Mutating a minibinder against an HTH hxlR-type domain-containing protein

The target is an HTH hxlR-type domain-containing protein.

Target sequence: MPKLPSNLAASECVRGDAALTRAFTLLGKRWSGIVLGCLRSGPAGFRELSRAIVGVSDSVLSDRLSELTEAGLITRTVDEGPPVTVSYALTTSGLALMPALDQISHWAQEHLPA

Starting binder: SDDDDEEAEMIRLHHLAVLIMSEVQAMRTAKKGGPAERRAAFEAYRASYERVMKQALPQTREEYEQRYRDFKREFRRRFGQ

Structure prediction before any mutation:
Amino acid sequence: MPKLPSNLAASECVRGDAALTRAFTLLGKRWSGIVLGCLRSGPAGFRELSRAIVGVSDSVLSDRLSELTEAGLITRTVDEGPPVTVSYALTTSGLALMPALDQISHWAQEHLPA
Amino acid sequence: SDDDDEEAEMIRLHHLAVLIMSEVQAMRTAKKGGPAERRAAFEAYRASYERVMKQALPQTREEYEQRYRDFKREFRRRFGQ
């Protein structure tokens, strides 16, 4: 690990590494990136996501939504009005991730073999 | 190779999911709004389509272009644009 500037505390470095590790651990799982991409267009319910993501099982989709929620990239909202509805949306952190993913994708297209 | 085919299929599924969700959101927004909101809804959808097309694999471009033409026709049929 390269030496950080002296004005950064070691705890800040460790927290940055941990957050990045959580993000890429989630981003490396099958379907996680697709779920995030779907929510870029706006909030969506489970059924809408299941229909849009051809090939994902309901149990796997549920797991990915739970994991992304625990990581703070999406939020689950329950509207208690009749009828009760559940939707998922990108958090501020999840929204902020989208341009970063675009940049990583652009870099990969240029620098990694197809 | 089978690994390259699997990767290409995952990319295709990713792009299709994004397009499908963008279509759903555009229809939802257009149903709730007037003419200005309907125009804005279609433009938001178009922006998503253009983003996908920048990253589309060559073999998938025609599929996405046809999907775009079909959605535009359906949107116009339903909302008069």
């Amino acid at each position: 690990m390269p030496k950080l500037p002296s004005n950064l505390a070691a705890s800040e470095c460790v927290r940055g590494d941990a957050a990045l590790t959580r993000a890429f651990t989630l981003l490396g799982k099958r379907w996680s990136g697709i779920v995030l991409g779907c929510l870029r267009s706006g909030p969506a319910g489970f059924r809408e996501l299941s229909r849009a993501i051809v090939g994902v099982s309901d149990s796997v989709l549920s797991d990915r939504l739970s994991e992304l929620t625990e990581a703070g990239l999406i939020t689950r909202t329950v509207d208690e009005g009749p009828p009760v509805t559940v939707s998922y949306a990108l958090t501020t952190s999840g929204l902020a991730l989208m341009p970063a993913l675009d940049q990583i994708s652009h870099w990969a297209q240029e620098h990694l073999p197809a | 190779s089978d690994d390259d085919d699997e990767e290409a299929e995952m990319i295709r599924l990713h792009h299709l999911a994004v397009l499908i969700m963008s279509e759903v959101q555009a229809m939802r927004t257009a149903k709730k709004g007037g003419p200005a909101e309907r125009r804005a809804a279609f433009e938001a959808y178009r922006a998503s389509y253009e983003r996908v097309m920048k990253q589309a694999l060559p073999q998938t471009r025609e599929e996405y272009e046809q999907r775009y033409r079909d959605f535009k026709r359906e949107f116009r049929r339903r909302f008069g644009q």

All structures and binding changes here are predicted by a computational model, and none is measured.

If Q25H goes ahead, the starting design is predicted to be outperformed by a wide margin. Q25, in the binder's first helix, lies against target S41 and G42 and hydrogen-bonds to the backbone of target G42 and P43. Histidine keeps all of that and also rests against P43. My inference is that a compact polar side chain suits this loop, though the added contact need not be the cause. Q25H is carried forward.

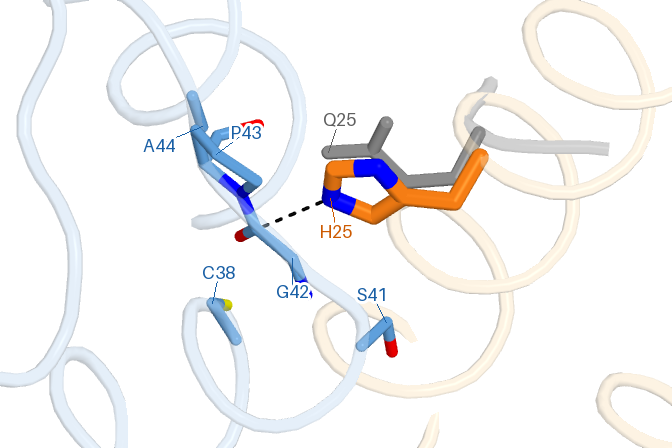
Q25H near target S41, G42 and P43, with the old side chain gray, the new one orange and target residues blue. Only one of the repeated predictions is pictured each time, with dashes for its possible hydrogen bonds; the text goes by what most predictions agree on, which may be fewer bonds.

Honestly, the R28M mutant looks like a big step backward for predicted binding. In the first helix, R28 forms a salt bridge with target E48 and a hydrogen bond to the backbone of target P43. Methionine has neither a charge nor a side-chain donor, which probably explains why the model cannot place this mutant reliably. R28 stays.

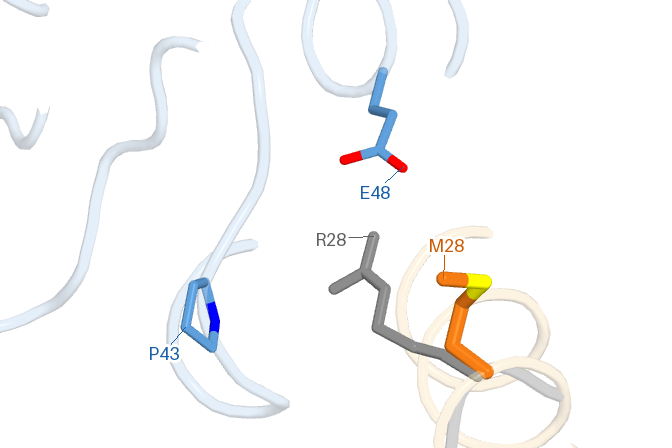
R28M laid onto the earlier design's pose, beside target P43 and E48.

Think of D2G/I20K as a predicted upgrade to binding. Both sit in the first helix. Position 2 has no lasting contact with the target before or after, while position 20 leans on target A52 either way. Lysine's hydrocarbon stem can stand in for isoleucine while its charged tip faces water, but the contacts don't explain the gain, and neither mutation can be credited alone. Both join Q25H in the best design so far.

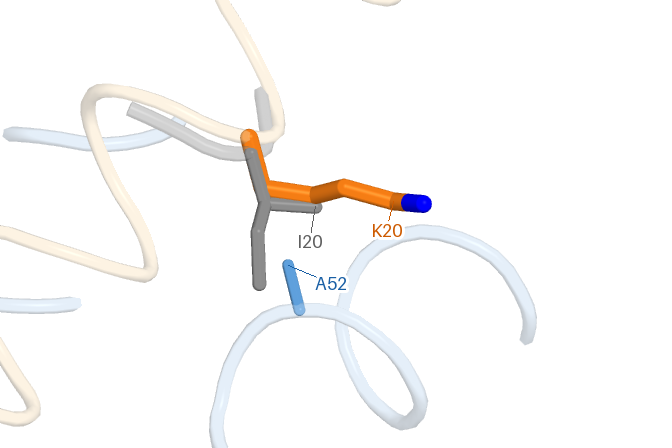
I20K beside target A52.

With A17V/S48R in place, the binder is expected to bind far worse. A17, in the first helix, nestles against target A52 and I53, while S48, in the second, only grazes target S41. The mutant has no dependable binding pose. Branched valine may crowd a tight spot, but the bulky arginine could also be responsible. Both are dropped.

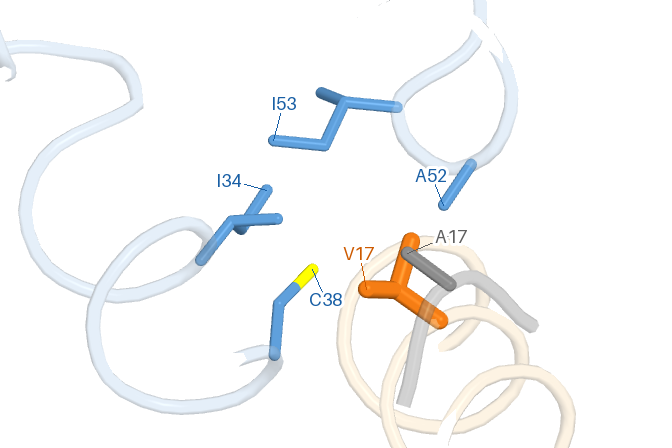
A17V among target I34, C38, A52 and I53.

Looking at H25N, the computed binding verdict is neutral. Asparagine stays against target S41 and G42 and hydrogen-bonds to S41, giving up histidine's backbone bonds and its packing with target P43. Elsewhere, binder S22 loses its bond to target S41, binder M21 picks up target A44, and binder R28 bonds to the target P43 backbone. These trades plausibly cancel, so the ring itself seems dispensable. H25 is retained.

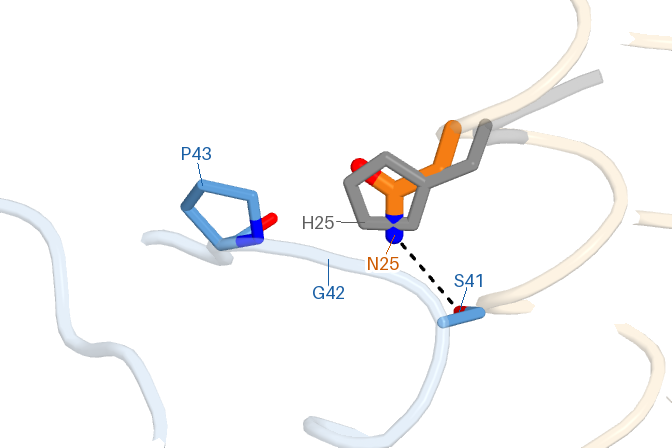
H25N beside target S41, G42 and P43.

The modelled effect of A17S is weaker binding than the best design so far. Serine keeps the contact with target I53 but swaps packing against target A52 for a hydrogen bond to its backbone. That bond may not repay the cost of taking a hydroxyl out of water and into a snug, nonpolar spot. Alanine stays.

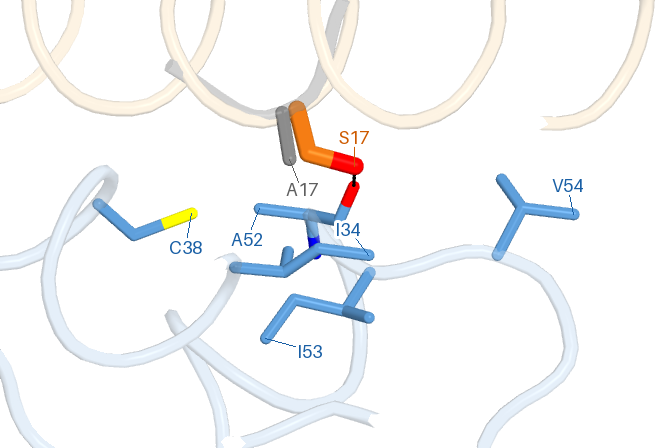
A17S with target I34, C38, A52, I53 and V54.

If V18K goes ahead, the best design so far is predicted to be roughly matched. V18, in the first helix, covers target G37, and the longer lysine reaches target I34 as well. However, binder M10, M21 and S22 lose their contacts with target R30, E48 and S41, respectively, which may offset the extra reach. The mutation is not kept.

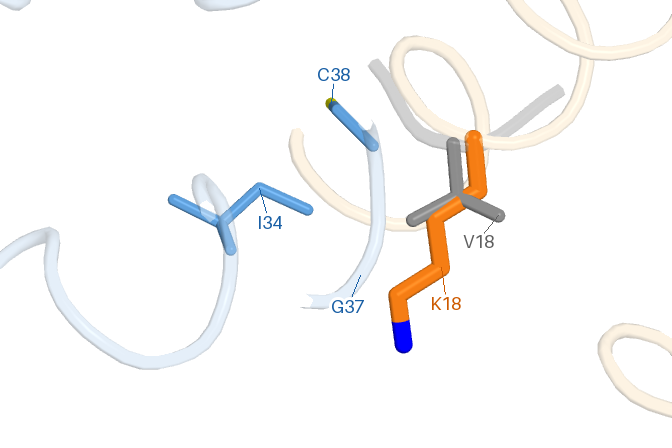
V18K near target I34, G37 and C38.

Honestly, the Q55K mutant looks like a wash in the predictions. Q55, in the second helix, only brushes target D102, S105 and Q109 in the best design so far. Lysine makes a salt bridge with D102, but charge pairs at an interface's edge often gain little over being solvated, and that may apply here. Q55 remains.

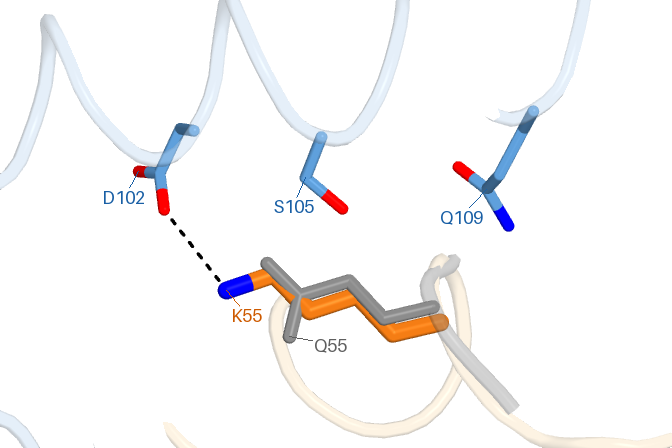
Q55K with target D102, S105 and Q109.

Think of A17Y as a severe downgrade to modelled binding. A large aromatic ring replaces the methyl group tucked against target A52 and I53, and the model no longer finds a convincing placement. This mutation comes alone, so the loss belongs to position 17, most likely through lack of room. It is discarded.

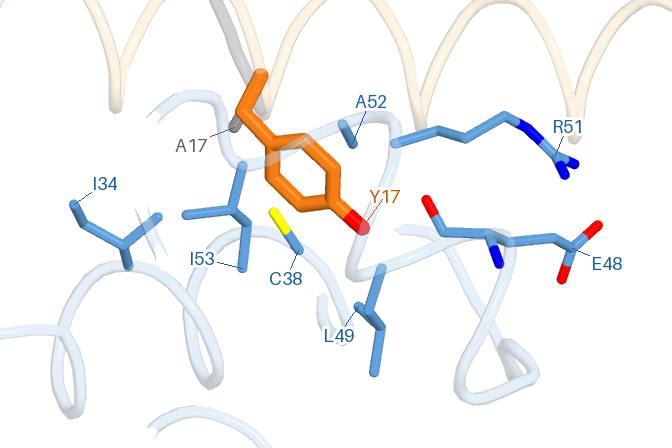
A17Y laid onto the earlier design's pose, among target residues including C38, E48, A52 and I53.

With L13F/A17E in place, the binder is predicted to bind much more weakly. The first-helix L13 normally rests on target V54, next to where binder A17 meets target A52 and I53. The mutant's pose is too uncertain to read contacts from. A larger, charged residue at 17 would fit the earlier trouble there, although phenylalanine's share cannot be separated out. Neither is kept.

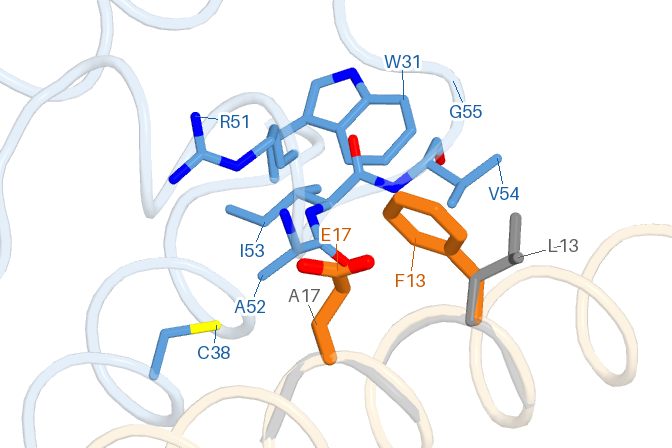
L13F/A17E laid onto the earlier design's pose, near target W31, A52, I53 and V54.

The computed effect of R28M, now on the design carrying D2G/I20K/Q25H, is again a large loss of binding. Here R28's only clear contact is the salt bridge to target E48, and methionine once more leaves the binder without a reliable pose. That points to the charge pair as an anchor, so arginine stays.

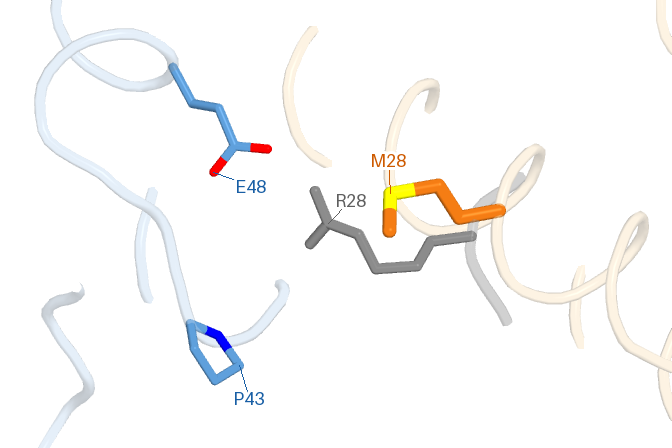
R28M beside target P43 and E48.

If M10E goes ahead, expect binding about level with the best design so far. M10, in the first helix, lies against target R30 and W31. Glutamate exchanges that packing for a salt bridge with R30, so this loop seems to accept either a greasy partner or a complementary charge. M10 is retained.

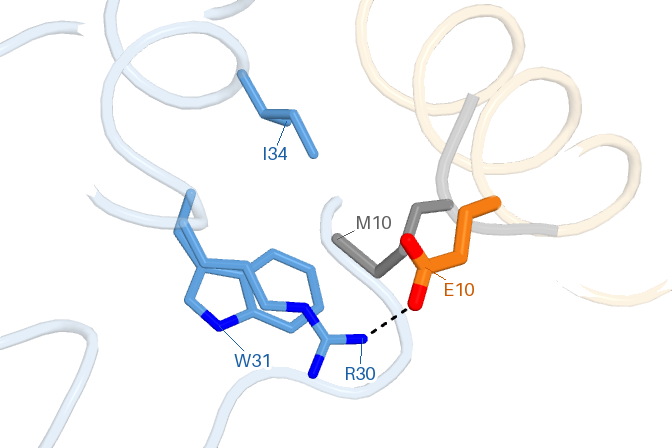
M10E near target R30, W31 and I34.

Honestly, the K54S mutant looks like no real change in predicted binding. K54, in the second helix, skims target Q109, and with serine there the binder's backbone hydrogen-bonds to that residue. A backbone bond needs no particular side chain, which may be why the swap matters so little. K54 stays.

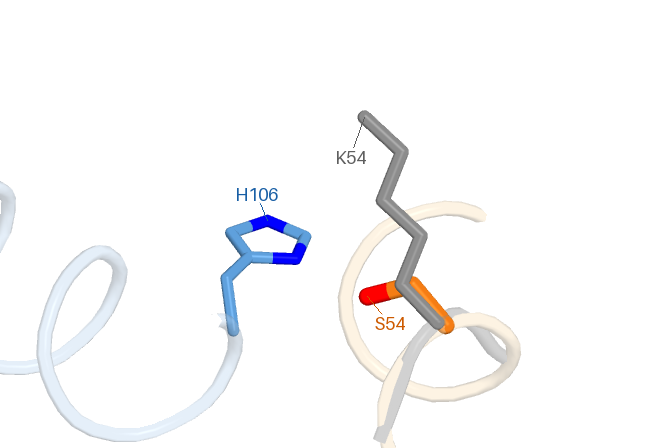
K54S with target H106.

Think of L13I as an upgrade to computed binding. Leucine sits against target V54, whereas isoleucine makes only glancing contact with target W31, I53 and V54. Branching closer to the backbone might fit this nonpolar patch better, but the lighter contacts don't account for the gain. L13I is carried forward.

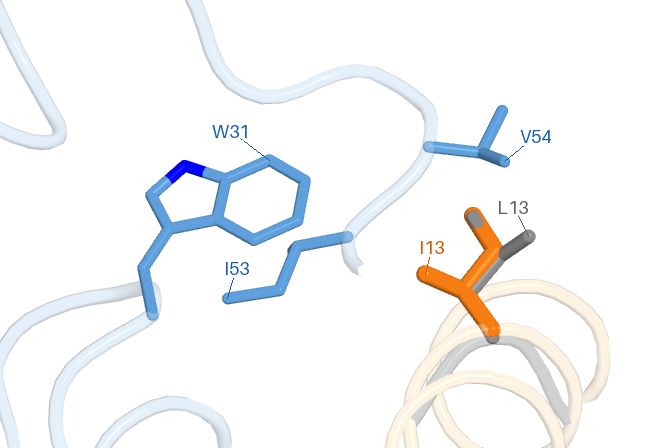
L13I among target W31, I53 and V54.

With M10Q/V18F in place, the binder is expected to bind worse. Binder M10's packing with target R30 and W31 fades to a light touch. Where V18 sat on target G37, phenylalanine merely skirts target G37, C38, R40 and S41. Binder R51 also loses its packing with target R40, although binder R28 gains a bond to the target P43 backbone. The fit seems looser, but either mutation could be the cause, and both are dropped.

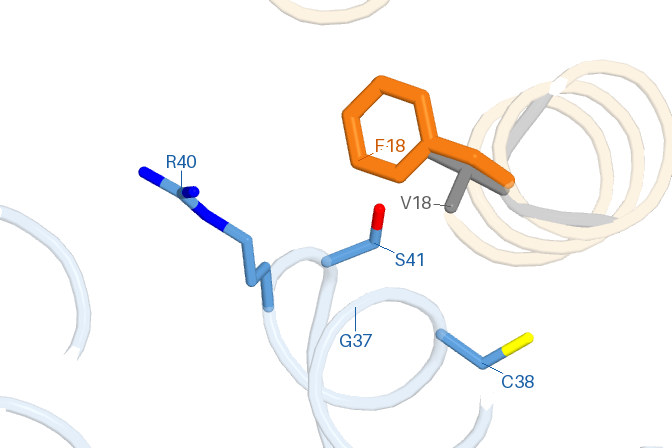
V18F near target G37, C38, R40 and S41.

Looking at H25R, the predicted binding verdict is unfavorable. Arginine keeps the backbone bonds to target G42 and P43 and adds bonds to target S41 and the target C38 backbone. It loses the packing with P43, and binder S22 loses its bond to S41. Asparagine suffered both losses without penalty, so I suspect arginine's length, flexibility or charge. Histidine stays.

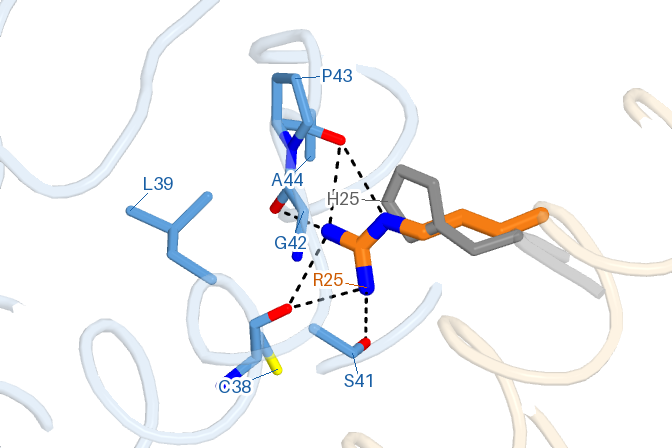
H25R beside target C38, S41, G42 and P43.

The best design overall is D2G/L13I/I20K/Q25H, with a confidently modelled interface and far better predicted binding than the start.

Final binder: SGDDDEEAEMIRIHHLAVLKMSEVHAMRTAKKGGPAERRAAFEAYRASYERVMKQALPQTREEYEQRYRDFKREFRRRFGQ

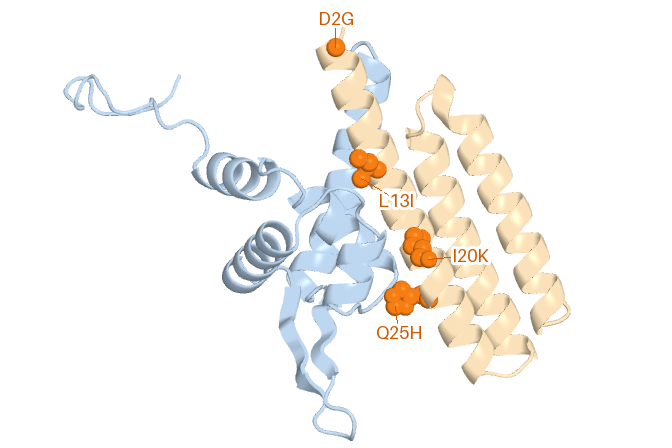
The whole final complex, with the target pale blue, the binder pale orange and side chains that differ from the start as orange spheres.

For this target, the predictions favor a binder whose first helix carries most of the interface. The clearest preferences are alanine at 17 against target A52 and I53, a compact polar residue at 25 (histidine or asparagine) by target S41 and G42, and arginine at 28 to pair with target E48. Isoleucine is favored over leucine at 13, and lysine at 20 is supported only together with glycine at 2. Binder H14, M21 and S22 also contact the target, but their preferences are untested.

There is more freedom at binder positions 10 (methionine or glutamate) and 18 (valine or lysine), and at 54 and 55 in the second helix. The predictions argue against a larger or more polar residue at 17, losing the charge at 28, arginine at 25, and the M10Q/V18F pair. They also suggest that an added hydrogen bond or salt bridge is not enough by itself to improve binding here.